A minibinder for a phage protein, one substitution at a time

The target is a phage protein, possibly a single domain of it: MAELKNTITSVESTVKVTSKIKESTNLEGTVDIEKDGMKQTVLTISCNLTQNTVANVQTYPTNPNNMQLFFDNQEAAEAEVEKFRKIAKEKGKGLNCFVF

The starting design is a 94-residue minibinder: SEFARAFAEGEAAARTEEDRLDFADFVTRFLRNRFGGSEANDRKIEELDRRLRRAIREGDENFRRIIAEGLGDRLEPNPEVSEAELRAFLEAVN

The two are predicted to dock like this:
Amino acid sequence: MAELKNTITSVESTVKVTSKIKESTNLEGTVDIEKDGMKQTVLTISCNLTQNTVANVQTYPTNPNNMQLFFDNQEAAEAEVEKFRKIAKEKGKGLNCFVF
Amino acid sequence: SEFARAFAEGEAAARTEEDRLDFADFVTRFLRNRFGGSEANDRKIEELDRRLRRAIREGDENFRRIIAEGLGDRLEPNPEVSEAELRAFLEAVN
């Protein structure tokens, strides 16, 4: 009943309306290995960066049939994961997100 | 609380000196975002930042003790942060 309010200029108590904004960014990447002219994706990499949180860089094998290709080139594949991690850490600074 | 989980996870994950320094940045930026904006709190947060970095370089791994000693009960609420939120933060790091 809005119109039944005795709207005597009673000073309305303080009304506080607020909102929150929480930024997030999802980073995805792949590690590809080319051998004998054939390129295969051996890892998928992901990291979900949310403001004021801690995030982990995760890797997933893409295909059991190329696991041996990954293991045979593991040092180089892991170096690409480390490049991704450095990019994720840099973006995390802008969000106050600790990435590991 | 959400911060308590993030703090515990990050504390456990930060194993190298560089990662510990990055985690210290995360903690002090969180404090600036939630409790900053007053001269008193800004000064306390800056002193904590300095003490954390010094302790990390000296090999002290006890972030919780350093934070508790550096802040004690001295952070003040500001207009945007309630006493309940401040208390929840202090409980998370103790």
């Amino acid at each position: 009943m809005a119109e039944l309010k005795n709207t005597i200029t009673s000073v309305e108590s303080t009304v506080k309306v607020t909102s929150k904004i929480k930024e997030s960014t999802n980073l995805e990447g792949t590690v590809d290995i080319e051998k004998d002219g054939m390129k295969q994706t051996v890892l998928t990499i992901s990291c979900n960066l949310t403001q004021n949180t801690v995030a982990n860089v995760q890797t997933y094998p893409t295909n059991p049939n190329n696991m041996q290709l990954f293991f045979d080139n593991q040092e180089a594949a892991e170096a690409e994961v480390e490049k991704f991690r450095k990019i994720a850490k840099e973006k995390g600074k802008g969000l106050n997100c600790f990435v590991f | 609380s959400e911060f308590a989980r993030a703090f515990a996870e990050g504390e456990a994950a930060a194993r190298t000196e560089e990662d510990r320094l990055d985690f210290a940045d995360f903690v002090t930026r969180f404090l600036r975002n939630r409790f900053g904006g007053s001269e008193a709190n800004d000064r306390k947060i800056e002193e904590l930042d300095r003490r954390l970095r010094r302790a990390i370089r000296e090999g002290d791994e006890n972030f919780r003790r350093i934070i508790a000693e550096g802040l004690g009960d001295r952070l003040e609420p500001n207009p945007e942060v309630s006493e309940a939120e401040l208390r929840a933060f202090l409980e998370a790091v103790n």

The site on the target combines Val54, Phe98, Val99 and Phe100 in strands, Lys89 and Lys93 in helices, and Lys22, Asn52, Thr53, Asn96 and Cys97 in loops. The binder meets this mix of hydrophobic, polar and positively charged side chains with its first two helices and the loop between them. Every structure we will see is a model, and every effect on binding is computed from those models rather than measured.

We begin with methionine in place of the binder's Phe26, a second-helix residue that packs against the target's Asn52, Thr53, Val54, Asn96 and Phe98. This substitution is predicted to weaken affinity. The variant has no reliable placement on the target. Methionine is hydrophobic too, but its flexible chain probably cannot stand in for a broad, rigid ring.

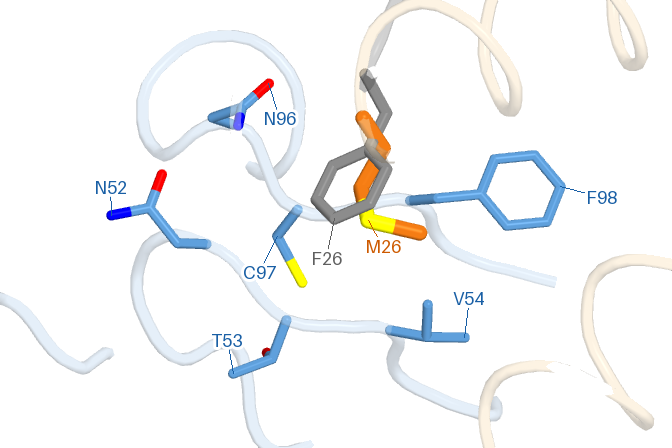
Methionine (new side chain, orange) in place of Phe26 (old side chain, gray), with target residues including Val54, Asn96 and Phe98 in blue. Throughout, dashed lines are the polar contacts of just the one model drawn; only those that persist from model to model count as bonds in the text.

Next is arginine in place of Glu2, which sits in the binder's first helix and forms a salt bridge with the target's Lys22. When introduced, the arginine impairs predicted binding, and the model cannot settle on a pose. Reversing the charge removes the salt bridge and probably sets two positive groups against each other.

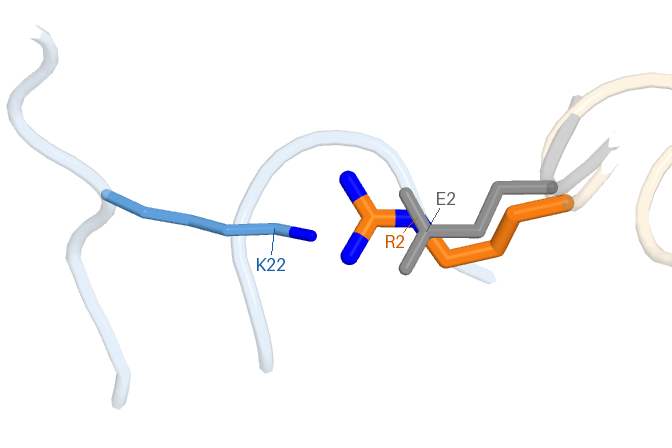
Arginine in place of Glu2, overlaid on the earlier pose, with target Lys22.

Now we put arginine in place of Phe26, the ring lying against the target's Val54, Phe98 and nearby loop residues. Predicted binding deteriorates sharply against the best design so far, which is still the starting one. No dependable pose emerges. Burying a charge against hydrophobic side chains is costly, and that is a likely problem here.

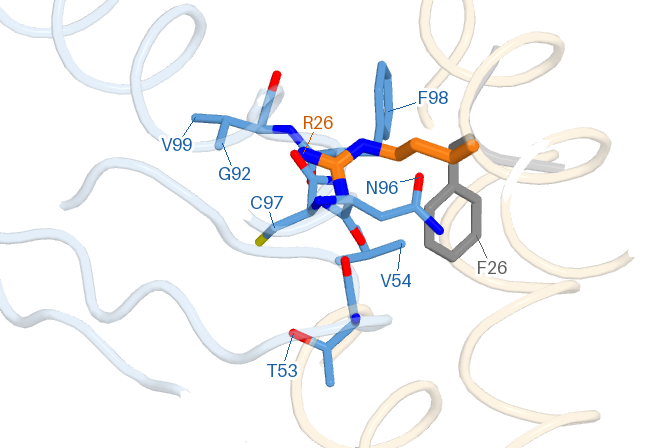
Arginine in place of Phe26, overlaid on the earlier pose, with target Val54, Asn96 and Phe98.

In the loop between the binder's helices, we try valine in place of Ala14, which rests on the target's Phe98. Incorporating valine is expected to reduce affinity. The docking becomes uncertain, perhaps because the space beside Phe98 holds a methyl group but not a branched side chain.

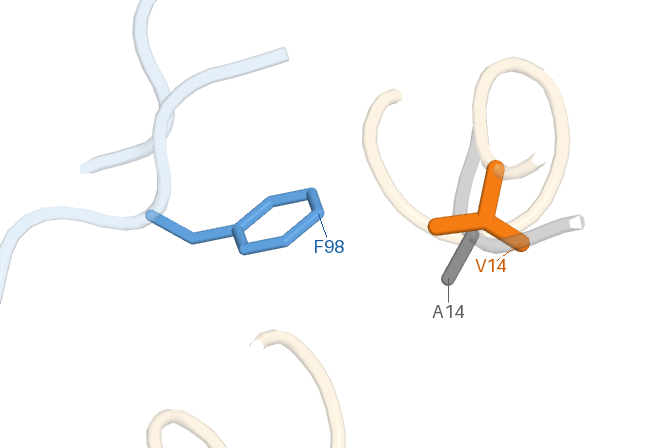
Valine in place of Ala14, with target Phe98.

Then comes alanine in place of Phe26, taking away the ring that reaches from the target's Asn52 to Phe98. The prediction is much weaker affinity, with no convincing arrangement of the two proteins. A lone methyl group presumably leaves most of that surface uncovered.

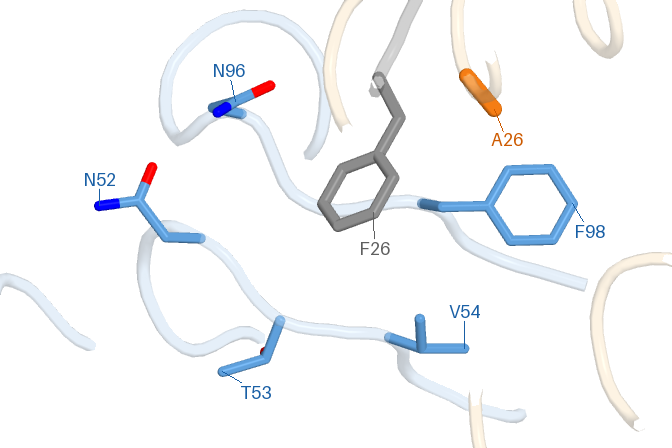
Alanine in place of Phe26, with target Asn52, Val54, Asn96 and Phe98.

Elsewhere, we have alanine in place of Val81, a binder loop residue with no steady contact with the target. Once introduced, it improves predicted binding. The alanine makes no lasting contact either, so the contacts do not explain the gain. This variant becomes the best design so far, and we carry Ala81 forward.

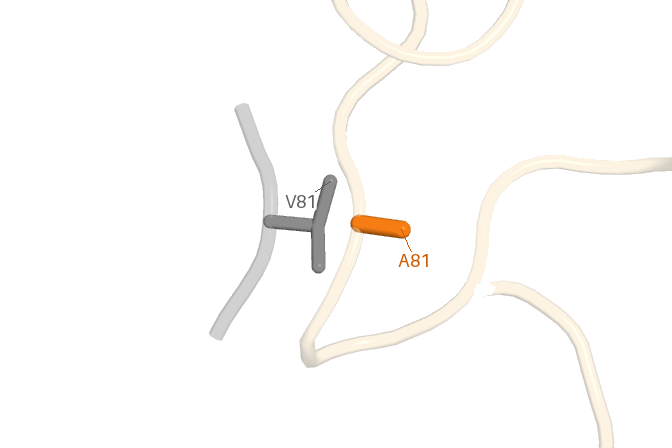
Alanine in place of Val81, with no target residue close enough to draw.

Close by in the binder is aspartate in place of Asn78, another loop residue that stays clear of the target. Modelled binding falls below that of the best design so far. The aspartate adds a negative charge but gains no steady partner on the target, and again the interface offers no explanation.

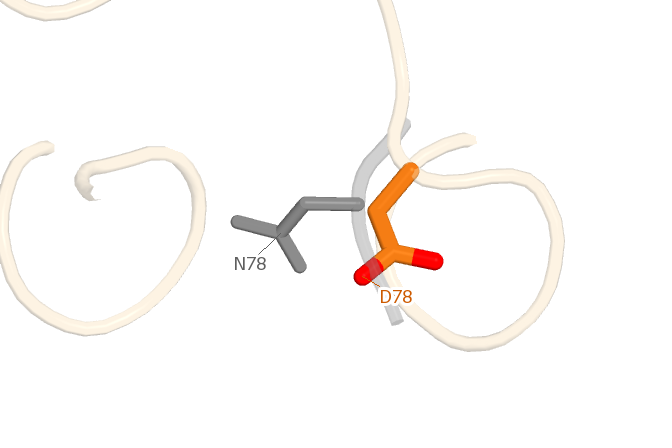
Aspartate in place of Asn78, the earlier binder overlaid on the new pose, with no target residue nearby.

We return to the first helix with tyrosine in place of Glu2, the partner of the target's Lys22. Incorporating tyrosine is predicted to reduce affinity greatly, and the binder's position is left in doubt. Neutral tyrosine and positive arginine both fare badly here, which suggests that the negative charge is what matters.

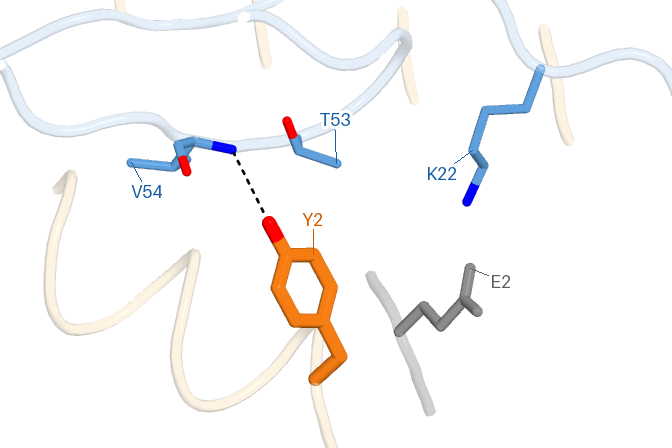
Tyrosine in place of Glu2, with target Lys22, Thr53 and Val54.

In the same helix, consider isoleucine in place of Gly10, which only grazes the target's Val54 and Phe98. This leaves predicted affinity about where it is. The isoleucine packs against Phe98, and the binder shifts: its Phe3 and Ala6 now meet Val54, and its Arg5 meets Phe100. Meanwhile Glu2 loses Lys22, Glu9 leaves Val54, and Ala13 leaves Phe100. The gains and losses seem to cancel, and we keep the glycine.

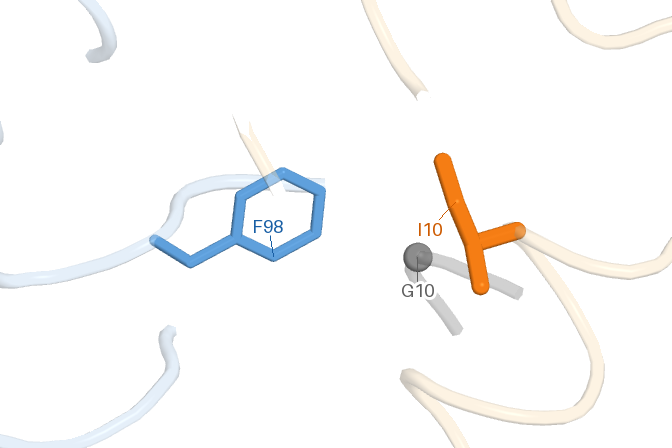
Isoleucine in place of Gly10, the earlier binder overlaid on the new pose, with target Phe98.

Now take valine in place of Phe26, which in the current design touches the target's Asn52, Thr53, Asn96 and Phe98. In the model, this substitution severely impairs binding and yields no trustworthy pose. Valine is hydrophobic, but probably too short to span the surface that the ring covers.

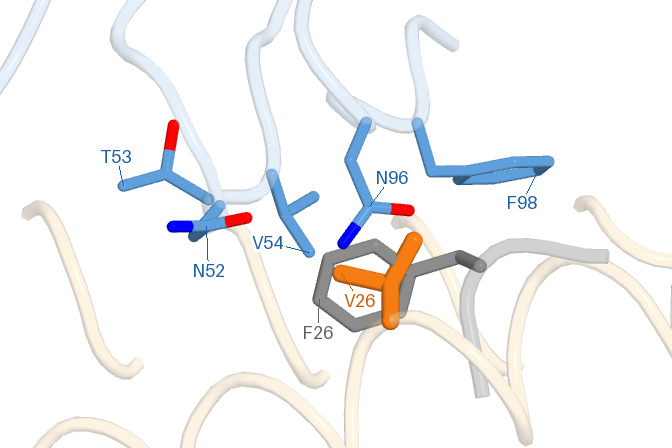
Valine in place of Phe26, with target Asn52, Thr53, Asn96 and Phe98.

Next we have tryptophan in place of Glu9, a first-helix residue lying against the target's Val54. Predicted binding holds roughly steady against the best design so far. The large ring keeps the Val54 contact and also reaches Asn56 and Phe100. There appears to be room for bulk here, but the extra contact brings no clear benefit, so Glu9 stays.

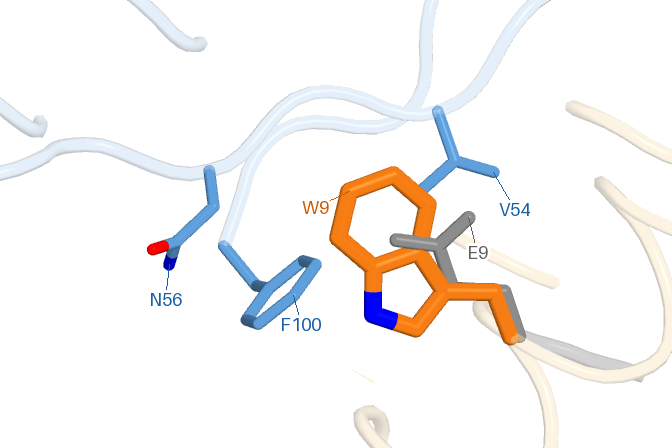
Tryptophan in place of Glu9, with target Val54, Asn56 and Phe100.

We revisit alanine in place of Phe26, this time with Ala81 present, removing the ring from the target's Asn52, Thr53, Asn96 and Phe98. Incorporating it is again expected to cut affinity sharply, and the pose is again unresolved. The change at position 81 evidently does not make up for the missing ring.

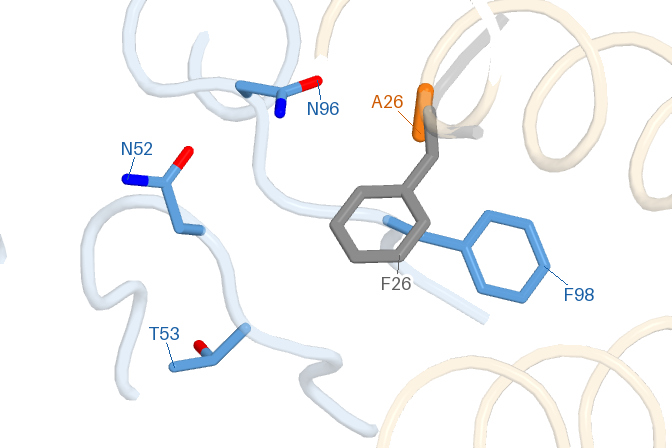
Alanine in place of Phe26, overlaid on the earlier pose, with target Asn52, Thr53, Asn96 and Phe98.

Earlier in the second helix, we put tryptophan in place of Asp19, which forms a salt bridge with the target's Lys89 and touches Phe98. Predicted affinity weakens, and the model finds no secure placement. The bulky ring may crowd this spot while offering the lysine no oxygen to bond with.

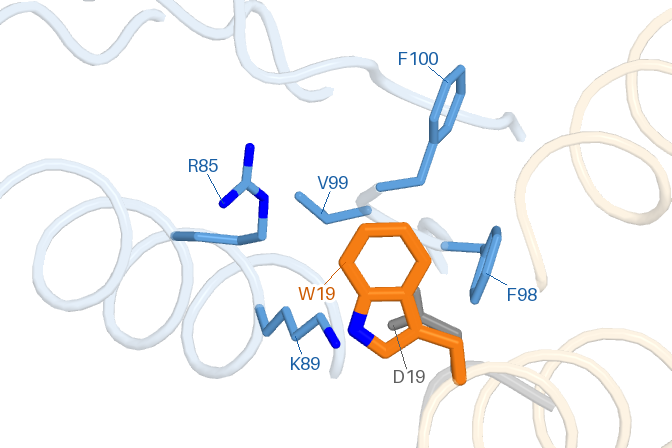
Tryptophan in place of Asp19, with target Lys89, Phe98 and Phe100.

At that position we also try asparagine in place of Asp19, the acid between the target's Lys89 and Phe98. When introduced, asparagine greatly improves predicted binding. It keeps the Phe98 contact and exchanges the salt bridge for a hydrogen bond to Lys89. A neutral amide of nearly the same shape may be easier to bury beside an aromatic ring while still satisfying the lysine. With Asn19 and Ala81, this is now the best design so far.

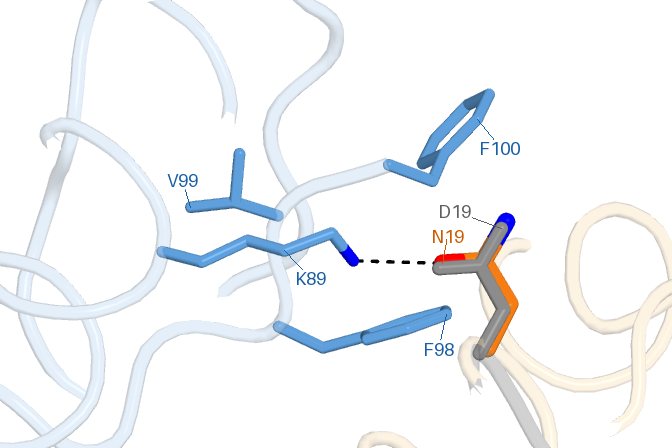
Asparagine in place of Asp19, with target Lys89, Phe98 and Phe100.

One turn along is glutamine in place of Asp22, which in this design forms a salt bridge with the target's Lys89 and packs against Phe98. Computed binding drops far below the best design so far. Glutamine hydrogen bonds to Lys89 and packs against both residues, but the charge pairing is gone. With position 19 already neutral, the lysine may depend on this acid, although the longer side chain could also contribute to the loss.

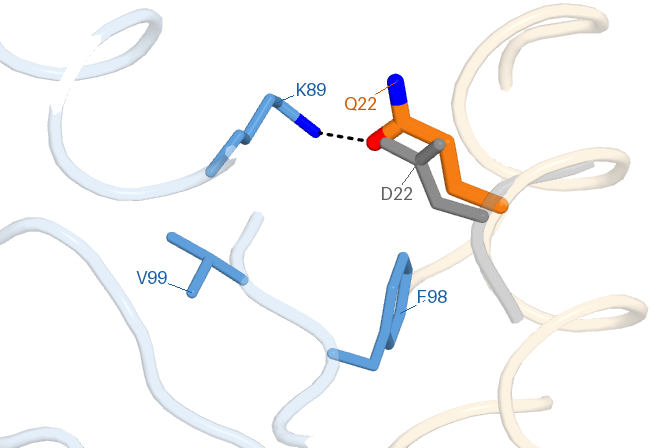
Glutamine in place of Asp22, with target Lys89, Phe98 and Val99.

Now consider tyrosine in place of Phe26, whose partners at this stage are the target's Asn52, Asn96 and Phe98. Incorporating tyrosine is predicted to reduce affinity. It keeps those contacts and even adds a hydrogen bond to the backbone of Asn52, so the contacts alone do not account for the loss. Perhaps the bond fails to repay the cost of fitting a hydroxyl into this space.

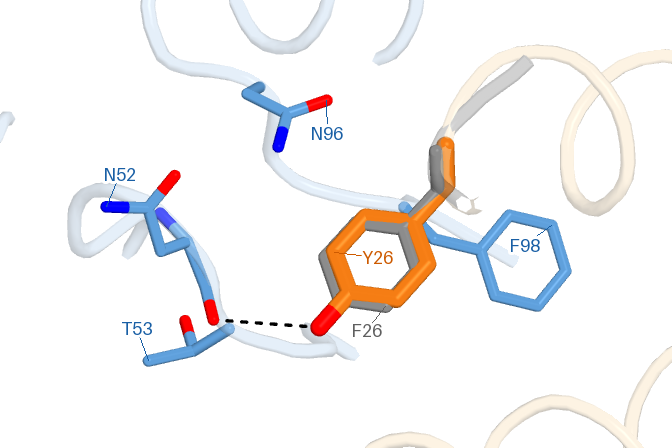
Tyrosine in place of Phe26, with target Asn52, Asn96 and Phe98.

Further along the helix, we have threonine in place of Phe30, a ring that only brushes the target's Asn52 and Asn96. This substitution improves predicted affinity. Threonine hydrogen bonds to Asn96, and the binder's neighbouring Arg29 gains a hydrogen bond to the same residue. A small polar side chain seems to suit this polar loop better than a ring that is hardly used. Thr30 joins Asn19 and Ala81 in the best design so far.

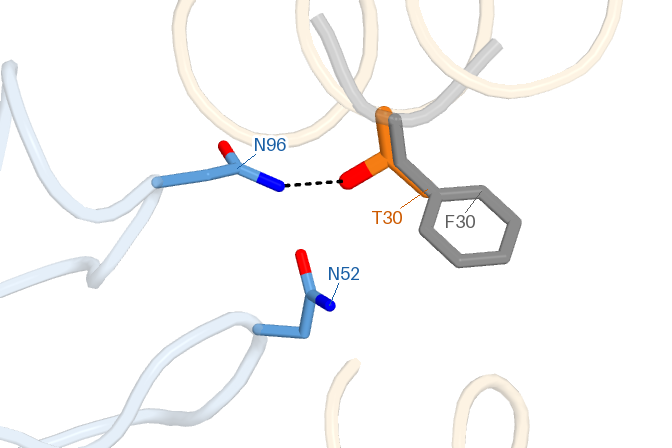
Threonine in place of Phe30, with target Asn52 and Asn96.

Back in the first helix is arginine in place of Ala6, which makes only glancing contact with the target's Asn52 and Val54. Introducing it badly impairs modelled binding. The arginine packs on Val54 and hydrogen bonds to its backbone, but the binder moves. Its Phe26 gains Thr53 and Val54, while Glu2 loses Lys22, Glu9 loses Val54, and Asn19 loses Phe98. The long side chain probably forces a less favorable fit overall.

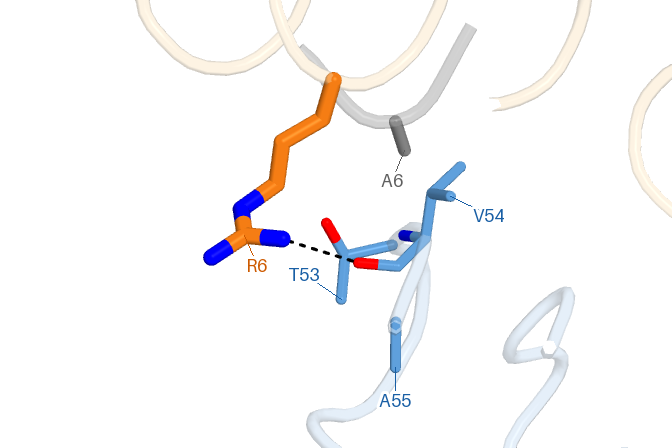
Arginine in place of Ala6, the earlier binder overlaid on the new pose, with target Thr53, Val54 and Ala55.

We turn to isoleucine in place of Asn19, which hydrogen bonds to the target's Lys89 and lies against Phe98. Predicted binding deteriorates steeply against the best design so far, with no credible pose. Isoleucine cannot bond to the lysine, and together with the tryptophan result, this suggests that the position needs a compact polar group.

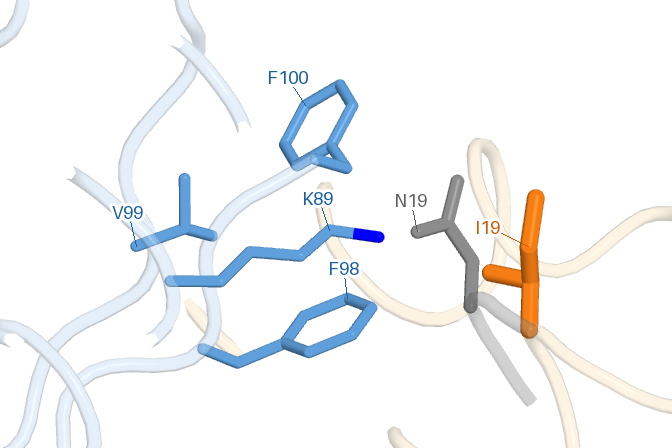
Isoleucine in place of Asn19, with target Lys89, Phe98 and Phe100.

The best design overall therefore carries Asn19, Thr30 and Ala81. Its interface is modelled with confidence, and it is predicted to bind far better than the starting design. Its sequence is: SEFARAFAEGEAAARTEENRLDFADFVTRTLRNRFGGSEANDRKIEELDRRLRRAIREGDENFRRIIAEGLGDRLEPNPEASEAELRAFLEAVN

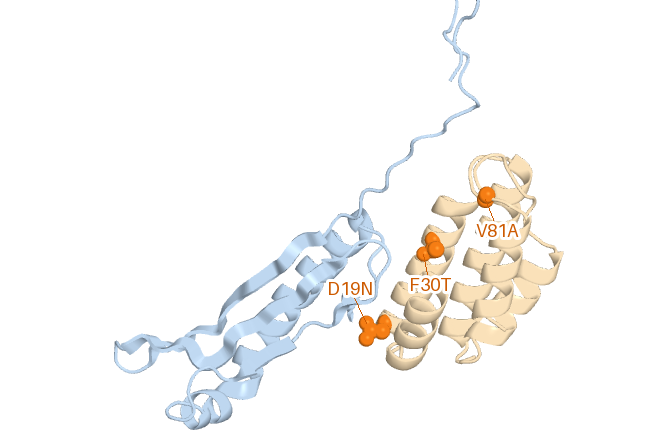
The whole final complex, with the target in pale blue, the binder in pale orange and the side chains that differ from the start as orange spheres.

So what does this target want from a binder? The predictions favor close packing around the target's Phe98, supplied by the binder's Ala14, Asn19, Asp22, Phe23 and Phe26. Position 26 does best as phenylalanine: methionine and tyrosine fall short, and alanine, valine and arginine fall far short. Position 14 prefers alanine to valine. Alongside, the binder's Glu9 and Ala13 cover the target's Val54 and Phe100.

Around that packing, the predictions favor specific polar partners: an acid at binder position 2 for the target's Lys22, a neutral asparagine at 19 with an aspartate at 22 for Lys89, and threonine at 30 with Arg29 for Asn96. Alanine at 81 is favored and aspartate at 78 is not, for reasons the contacts do not reveal.

They argue against giving up the acids at 2 and 22, placing large hydrophobic groups at 19, or putting arginine at 6. Extra bulk at 9 or 10 is tolerated without clear reward. On this target, a new contact is worth judging by what the rest of the modelled interface gives up to make it.